Client: An arginine near the target's C-terminus stands out, a positive charge beside a largely nonpolar site. The target is a universal stress protein from Micrococcaceae, possibly just one domain of it.

Target sequence: MLGLIPGLGRGGTARGVGVQGVKPVVVGVDGSVASVEALRQARVLAGLMGCPVQALMAWQRPETTWEYLPPAGFSFEEDARTRLADAVAQALGDEMASGVEQVVREGSAARVLREASRGARMLVVGNRGHGGLAGLLLGSVSSAVAAHAACSVLVVHRPAA

Starting minibinder: MTEEELLEKGRELVKAFIEAQGDIDSFEIEKEEVIPFKPVQPGFRASVRRKDDPNPYKIEFFLKPPEN

Predicted structure:
Amino acid sequence: MLGLIPGLGRGGTARGVGVQGVKPVVVGVDGSVASVEALRQARVLAGLMGCPVQALMAWQRPETTWEYLPPAGFSFEEDARTRLADAVAQALGDEMASGVEQVVREGSAARVLREASRGARMLVVGNRGHGGLAGLLLGSVSSAVAAHAACSVLVVHRPAA
Amino acid sequence: MTEEELLEKGRELVKAFIEAQGDIDSFEIEKEEVIPFKPVQPGFRASVRRKDDPNPYKIEFFLKPPEN
């Protein structure tokens, strides 16, 4: 017998449906294969829980010296929005992506996700970050988030290819 | 939260995860364990595999303590 009963919850949970009463399942997305899979899993779990999905990407300006300036018109924030949109489309397809709130936040991944957990029903993260980028640098993010999150955390290990 | 309660909650979440995959009968749980309480959150770890796939999913749930 399923833990979710079809049709149940319409009358009992409708009160929280007001403007701000429904906490999302928040997914930490960095564009890695693991984060794309985490987003797929989060989408299905949120459906079972009756919650919306928020895809969240952290971005930071590199700590640079006078040696390099970004090209004119470049925005780290807009770059993050583009990468997040691409990851959501890759995970869910264009049609389903429109139903997912996409949020970018400046800050370290661990801090951004911990702050987001205060307003989340559940936080979903991959086990590691970018496959070819700083994966080890972000490898402890899931552990740090799990240790300090204000909500339950699901860590999804990327399946072998 | 007691260890027994953590195991029960963990198993409920693993079943929900398998159900989310759409074909619960094609999956089996290979290993379950309580992640020891550290200075932060207790947790539950499981290895879940499709019967025809040698590569398991490793999933970890870290449960929020009940609110006061």
């Amino acid at each position: 017998m399923l833990g979710l009963i079809p049709g149940l919850g319409r009358g009992g949970t409708a009160r929280g449906v007001g403007v701000q009463g429904v906490k999302p399942v928040v997914v930490g997305v960095d564009g890695s294969v693991a984060s794309v899979e985490a987003l797929r899993q989060a989408r299905v779990l949120a459906g079972l829980m009756g919650c919306p999905v928020q895809a969240l990407m952290a971005w930071q300006r590199p700590e640079t010296t006078w040696e390099y300036l970004p090209p004119a018109g470049f925005s780290f924030e807009e770059d993050a929005r583009t990468r997040l949109a691409d990851a959501v489309a890759q995970a869910l397809g264009d049609e389903m992506a429109s139903g997912v709130e996409q949020v970018v936040r400046e800050g370290s991944a661990a801090r951004v996700l911990r702050e987001a957990s205060r307003g989340a029903r559940m936080l979903v993260v991959g086990n590691r970050g970018h496959g070819g980028l700083a994966g080890l640098l972000l490898g402890s993010v899931s552990s740090a988030v799990a240790a300090h999150a204000a909500c339950s955390v699901l860590v999804v290990h990327r399946p072998a290819a | 939260m007691t260890e027994e309660e953590l195991l029960e909650k963990g198993r409920e979440l693993v079943k929900a995860f398998i159900e989310a995959q759409g074909d619960i009968d094609s999956f089996e749980i290979e290993k379950e364990e309580v992640i020891p309480f550290k200075p932060v959150q207790p947790g539950f770890r499981a290895s879940v595999r499709r019967k025809d796939d040698p590569n398991p999913y490793k999933i970890e749930f870290f449960l929020k303590p009940p609110e006061n």

Consultant: Every structure and outcome here is computed, and none is measured. The starting design has no reliable binding pose. Each round is compared with the baseline, the best design so far, and all mutations are in the binder.

Client: Round 1 pairs p.Glu19Leu in the first helix with p.Tyr57Met in the third strand. Neither position has known contacts. What happens?

Consultant: The variant ranks about the same. Its pose remains uncertain, so the starting design stays the baseline.

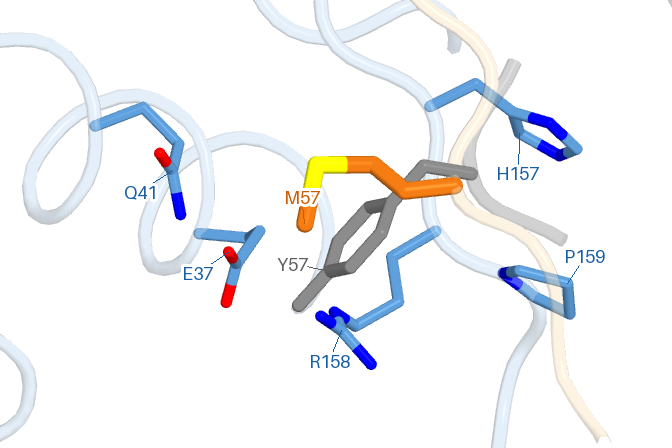
Close-up of p.Tyr57Met near target Glu37, Gln41 and Arg158, with the old side chain gray, the new one orange and target residues blue. In every panel, a dashed line is a polar contact in that particular model; the text counts only contacts that most of the models share.

Client: Round 2 is p.Ala16Leu, at another helix position with no known partner.

Consultant: This is expected to help, and it becomes the baseline. Leu16 rests against target Leu48, probably giving the helix a hydrophobic foothold that alanine is too short to provide.

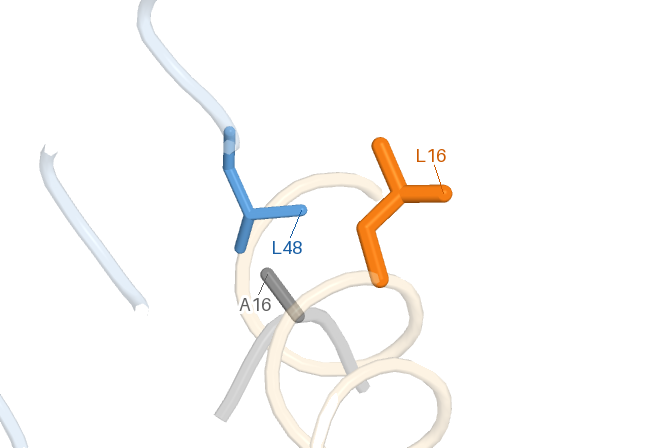
Close-up of p.Ala16Leu with target Leu48.

Client: Round 3 combines p.Phe17Ala and p.Gln21Lys. Phe17 lies against target Gln41, and Gln21 hydrogen-bonds to it.

Consultant: The pair ranks lower and is dropped. The pose becomes unreliable again, perhaps because both partners of Gln41 change at once.

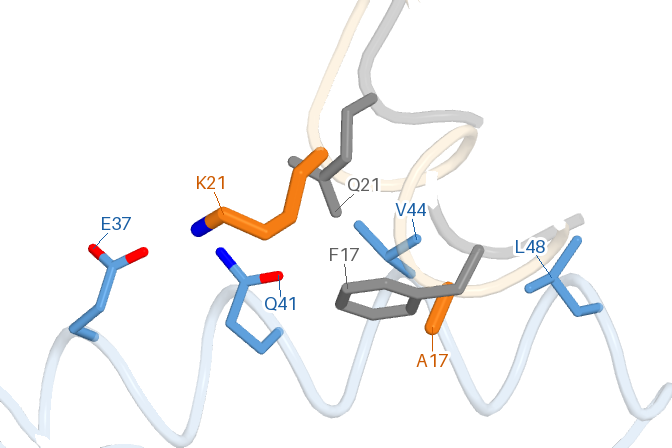
Close-up of p.Phe17Ala and p.Gln21Lys, laid onto the earlier pose, with target Glu37, Gln41, Val44 and Leu48.

Client: What about p.Leu63Pro in round 4? This loop leucine only grazes target Met122 and Ser152.

Consultant: It ranks higher and is kept. Pro63 just brushes Ser152, but the pose shifts: binder Leu16 gains target Leu45 and Met49, and binder Phe37 gains target Ser143, while binder Phe61 and Lys64 lose contacts. Proline may restrict the loop to a shape that seats the binder better.

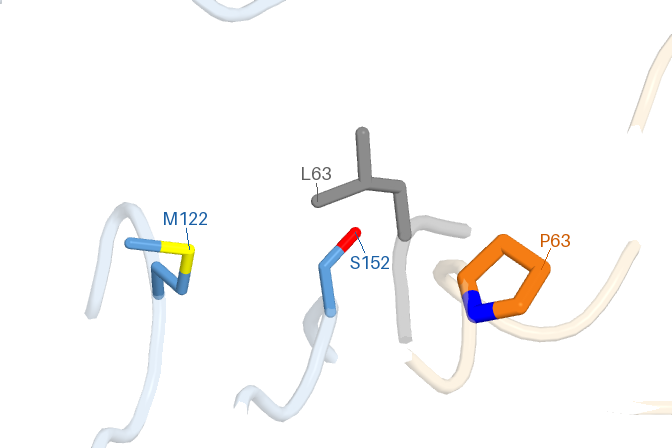
Close-up of p.Leu63Pro with target Met122 and Ser152.

Client: Round 5 is p.Gln21Val, at the residue that hydrogen-bonds to target Gln41.

Consultant: Little change in affinity is expected, so the baseline stands. Valine cannot form that bond and hardly reaches Gln41, suggesting the bond is dispensable.

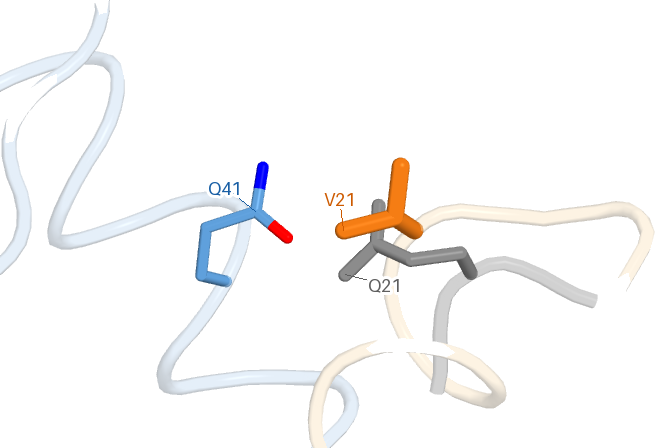
Close-up of p.Gln21Val with target Gln41.

Client: Round 6 brings p.Phe17Leu and p.Glu19Asp. Phe17 contacts target Gln41 and Val156, and Glu19 leans on target Leu48.

Consultant: This variant is expected to be a weaker binder and is set aside. Leu17 meets target Leu45 instead, Asp19 has no lasting partner, and binder Leu16 and Ala20 lose Leu45. The smaller side chains may unsettle the helix, though their effects cannot be separated.

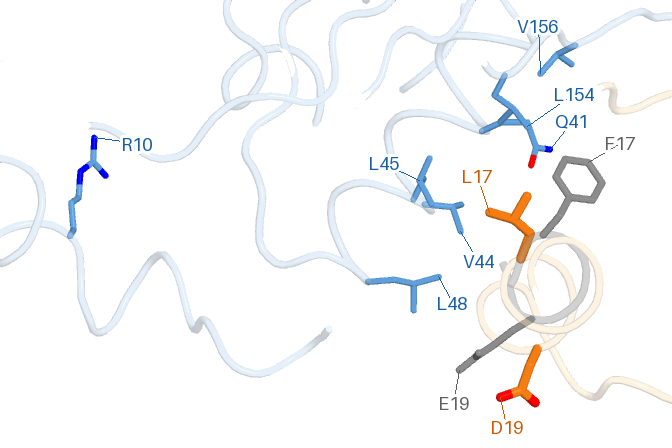
Close-up of p.Phe17Leu and p.Glu19Asp with target Gln41, Leu45, Leu48 and Val156.

Client: In round 7, p.Leu13Trp replaces a helix residue that sits against target Leu154.

Consultant: That is expected to hurt, so Leu13 stays. Tryptophan reaches target Met49 and Met122, but binder Phe37 loses target Ser143, Ala146 and Ala147. The bulky ring may lever the binder away from that patch.

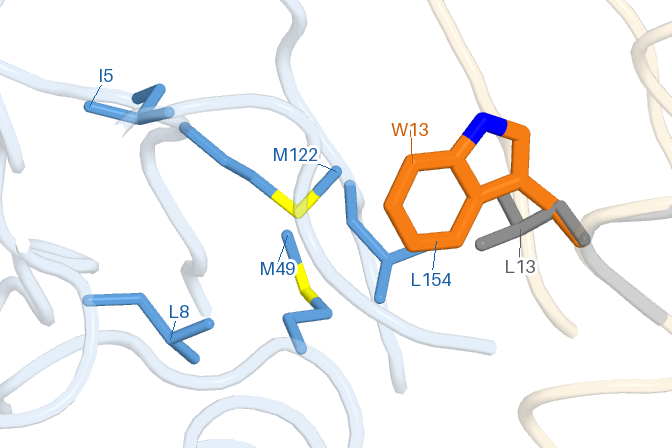
Close-up of p.Leu13Trp with target Met49, Met122 and Leu154.

Client: Round 8 is p.Glu12Met. Glu12 has no consistent contact with the target.

Consultant: The ranking is essentially unchanged, and Glu12 stays. Methionine finds no stable partner either, so its hydrophobicity presumably goes unused.

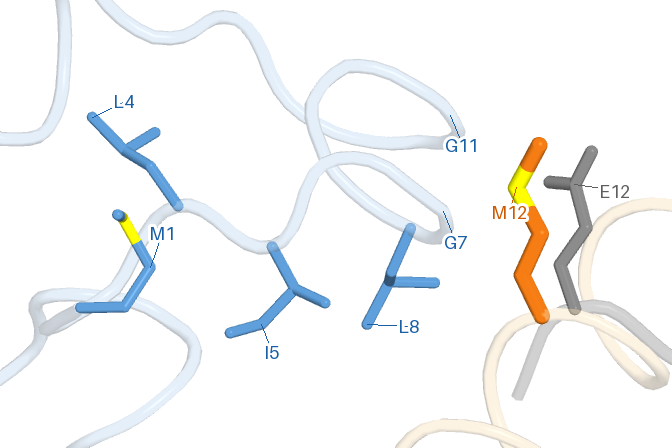
Close-up of p.Glu12Met with target Met1, Leu4, Ile5 and Leu8.

Client: And p.Asn55Ile in round 9? This loop asparagine skims target Arg158, Pro159 and Ala161.

Consultant: It ranks level with the baseline and is not adopted. Isoleucine fits more closely against those residues, but contact with a possibly mobile tail may be worth little.

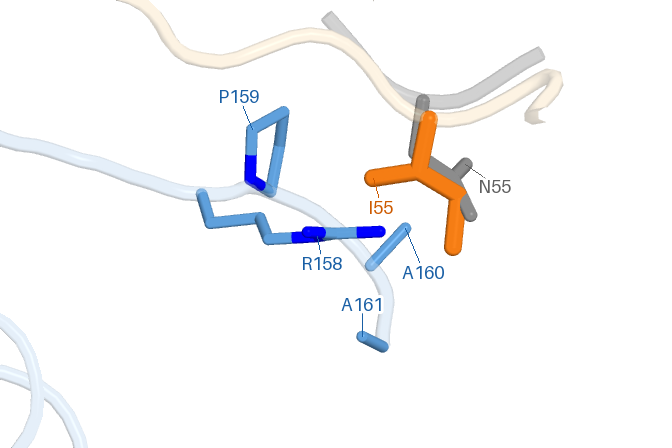
Close-up of p.Asn55Ile with target Arg158, Pro159, Ala160 and Ala161.

Client: Round 10 joins p.Tyr57Trp and p.Lys58Phe. Tyr57 lies along target Arg158 and hydrogen-bonds to it, while Lys58 pairs backbone to backbone with target His157.

Consultant: Together they are expected to enhance affinity, and both enter the baseline. Trp57 spreads over target Glu37, Gln41, Val156, His157 and Arg158. Phe58 keeps the backbone bond and adds side-chain contact with target Leu136, His157 and Pro159. The rings plausibly bury more surface on both sides of the paired strands, though neither can be credited alone.

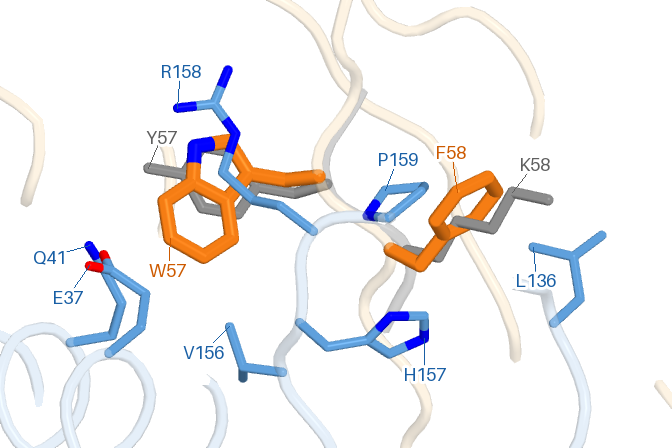
Close-up of p.Tyr57Trp and p.Lys58Phe with target Glu37, Gln41, Leu136 and Val156 through Pro159.

Client: Round 11 has p.Glu12Ser and p.Phe17Val. Glu12 still lacks a partner, and Phe17 rests on target Gln41.

Consultant: The combination ranks lower and is discarded. Ser12 makes no lasting contact, and Val17 only grazes target Gln41 and Leu154. Binder Gln21 and Asn55 also lose their hydrogen bonds to the target. The missing ring is the likelier cause, but this pair does not isolate it.

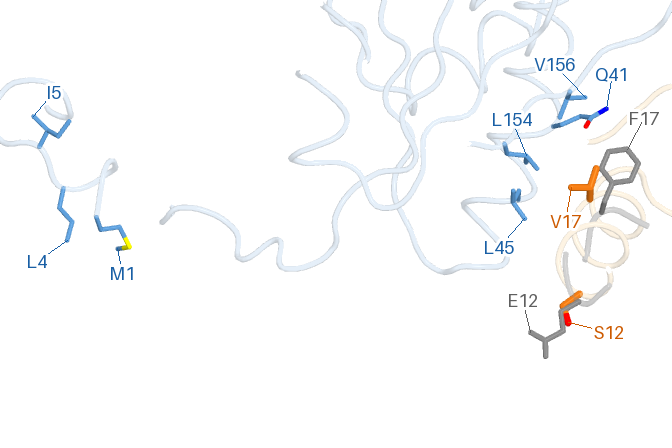
Close-up of p.Glu12Ser and p.Phe17Val with target Leu4, Gln41, Leu154 and Val156.

Client: Round 12 is p.Ala20Gly, where the helix alanine touches target Val44.

Consultant: The result is expected to be a stronger binder and takes over as baseline. Gly20 lightly touches target Val44 and Leu48, and binder Pro56 gains target Pro159. Losing the methyl might let the helix settle more comfortably, but the contacts give no clear explanation.

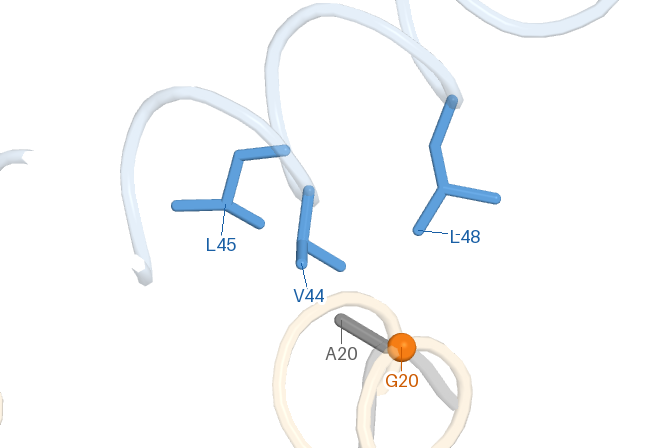
Close-up of p.Ala20Gly with target Val44, Leu45 and Leu48.

Client: Round 13 tries p.Lys64Arg. This loop lysine contacts target Ala150 and Cys151, and its backbone bonds to target Ser152.

Consultant: It is expected to be neutral, so lysine remains. Arginine preserves those contacts and adds a hydrogen bond to the Ala150 backbone, while binder Pro56 loses target Pro159. Either long, basic side chain seems to serve.

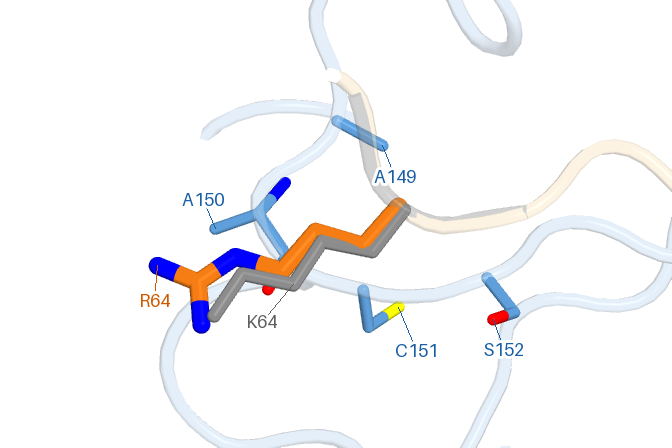
Close-up of p.Lys64Arg with target Ala149 through Ser152.

Client: What does p.Phe17Gln do in round 14? The ring's partner is still target Gln41.

Consultant: It ranks far lower and is rejected. Glutamine still touches Gln41, but binder Trp57 loses target Glu37 and Val156. Phe17 may fill a partly nonpolar space and brace Trp57, which would also fit the declines in variants carrying alanine, leucine or valine here.

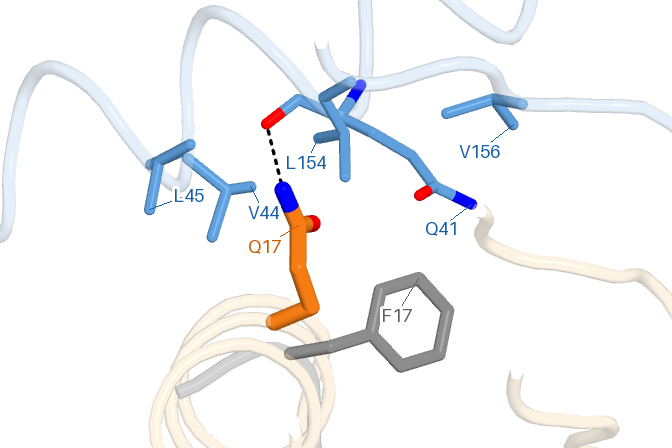
Close-up of p.Phe17Gln with target Gln41, Leu45, Leu154 and Val156.

Client: Round 15 is p.Pro56Ile, at a loop proline lying against target Pro159.

Consultant: This is expected to reduce affinity, so Pro56 stays. Isoleucine only skims target His157, Arg158 and Pro159, and binder Asn55 loses its backbone bond to Arg158. Proline probably shapes the approach to the binder's third strand.

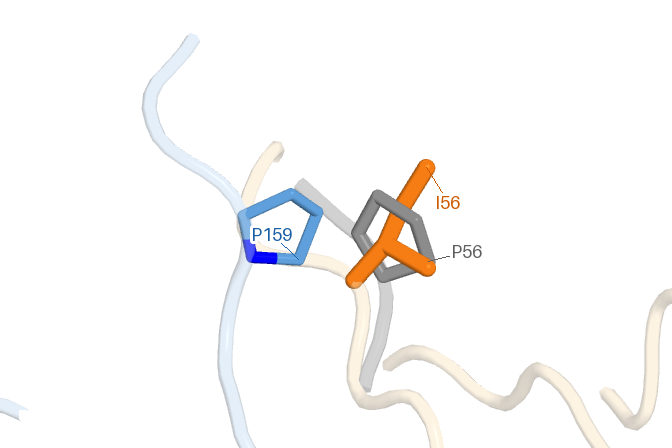
Close-up of p.Pro56Ile with target Pro159.

Client: In round 16, p.Pro65Leu changes a loop residue resting on target His148.

Consultant: The mutation is expected to hurt and is not kept. Leucine finds no regular partner, and binder Trp57 loses target His157. Proline's rigidity may help hold this end of the strand in place.

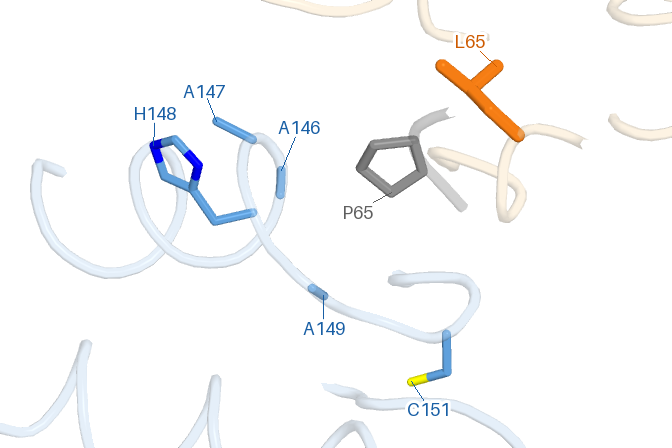
Close-up of p.Pro65Leu with target Ala147, His148 and Ala149.

Client: Round 17 combines p.Leu16Val and p.Glu60Tyr. Leu16 contacts target Leu48, and Glu60 pairs through its backbone with target Val155.

Consultant: The variant ranks higher and becomes the baseline. Val16 nestles among target Val44, Leu45 and Leu48. Tyr60 keeps the pairing, lies against target Leu138 and Val155, and hydrogen-bonds to the backbone of target Leu136. Binder Gln21 switches from target Gln41 to Glu37. A compact helix residue and a ring on a nonpolar patch could both contribute, and their shares are unknown.

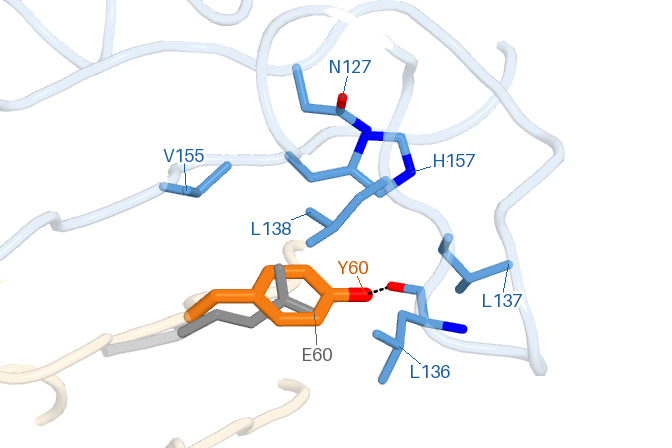
Close-up of p.Leu16Val and p.Glu60Tyr with target Leu136, Leu137, Leu138 and Val155.

Client: Round 18 applies p.Lys64Arg to this baseline, where Lys64 touches target Cys151 and its backbone bonds to target Ser152.

Consultant: It ranks about the same and is not adopted. Arginine keeps both contacts and adds target Ala150, apparently too little to matter.

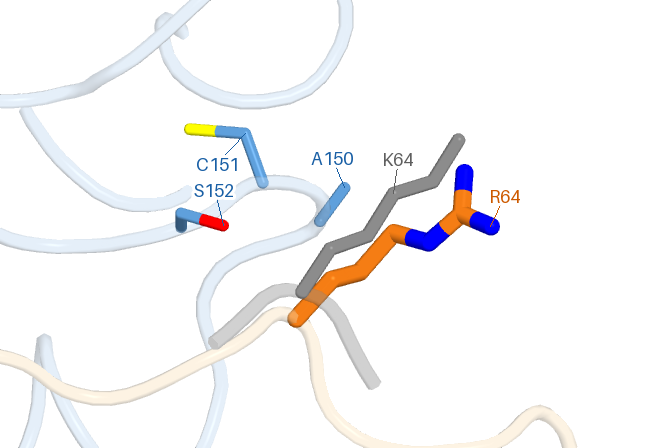
Close-up of p.Lys64Arg with target Ala150, Cys151 and Ser152.

Client: Which design is best overall?

Consultant: The one from round 17, which ranks far higher than the start and has a confidently predicted interface. It carries p.Ala16Val, p.Ala20Gly, p.Tyr57Trp, p.Lys58Phe, p.Glu60Tyr and p.Leu63Pro.

Final sequence: MTEEELLEKGRELVKVFIEGQGDIDSFEIEKEEVIPFKPVQPGFRASVRRKDDPNPWFIYFFPKPPEN

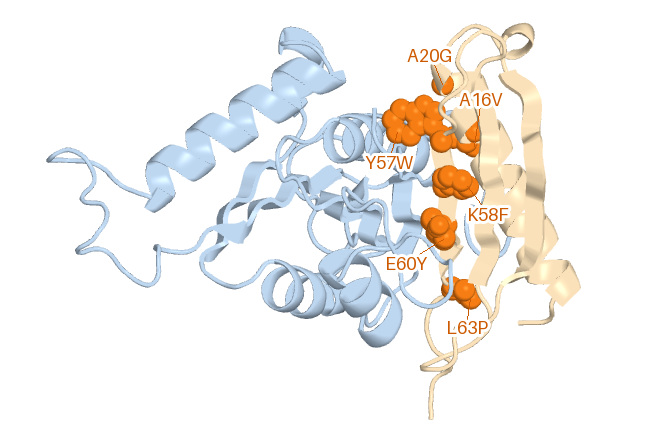
The whole final complex, with the target pale blue, the binder pale orange and side chains that differ from the start as orange spheres.

Client: So what does this target want from a binder?

Consultant: The predictions favor an aromatic-rich strand paired with the target's own. Binder Phe58, Tyr60 and Phe62 make backbone bonds to target His157, Val155 and Val153, while their rings cover nearby nonpolar residues, including Leu137 and Leu138. On the other face, binder Trp57 spans target Glu37 and Val156 through Arg158. Binder Asp53 forms a salt bridge with that arginine, and binder Phe37 covers target Ala146 and Ala147, though no round tests those two positions.

In the binder's helix, the predictions favor moderate-sized hydrophobic residues at 13 and 16 against the target patch of Val44, Leu45 and Leu48, phenylalanine at 17, and glycine over alanine at 20. They also favor prolines at 56, 63 and 65, flanking the strand. They argue against tryptophan at 13 and, most strongly, glutamine at 17. The single mutations tried at 12, 21, 55 and 64 make little difference, so an extra contact alone need not improve predicted binding.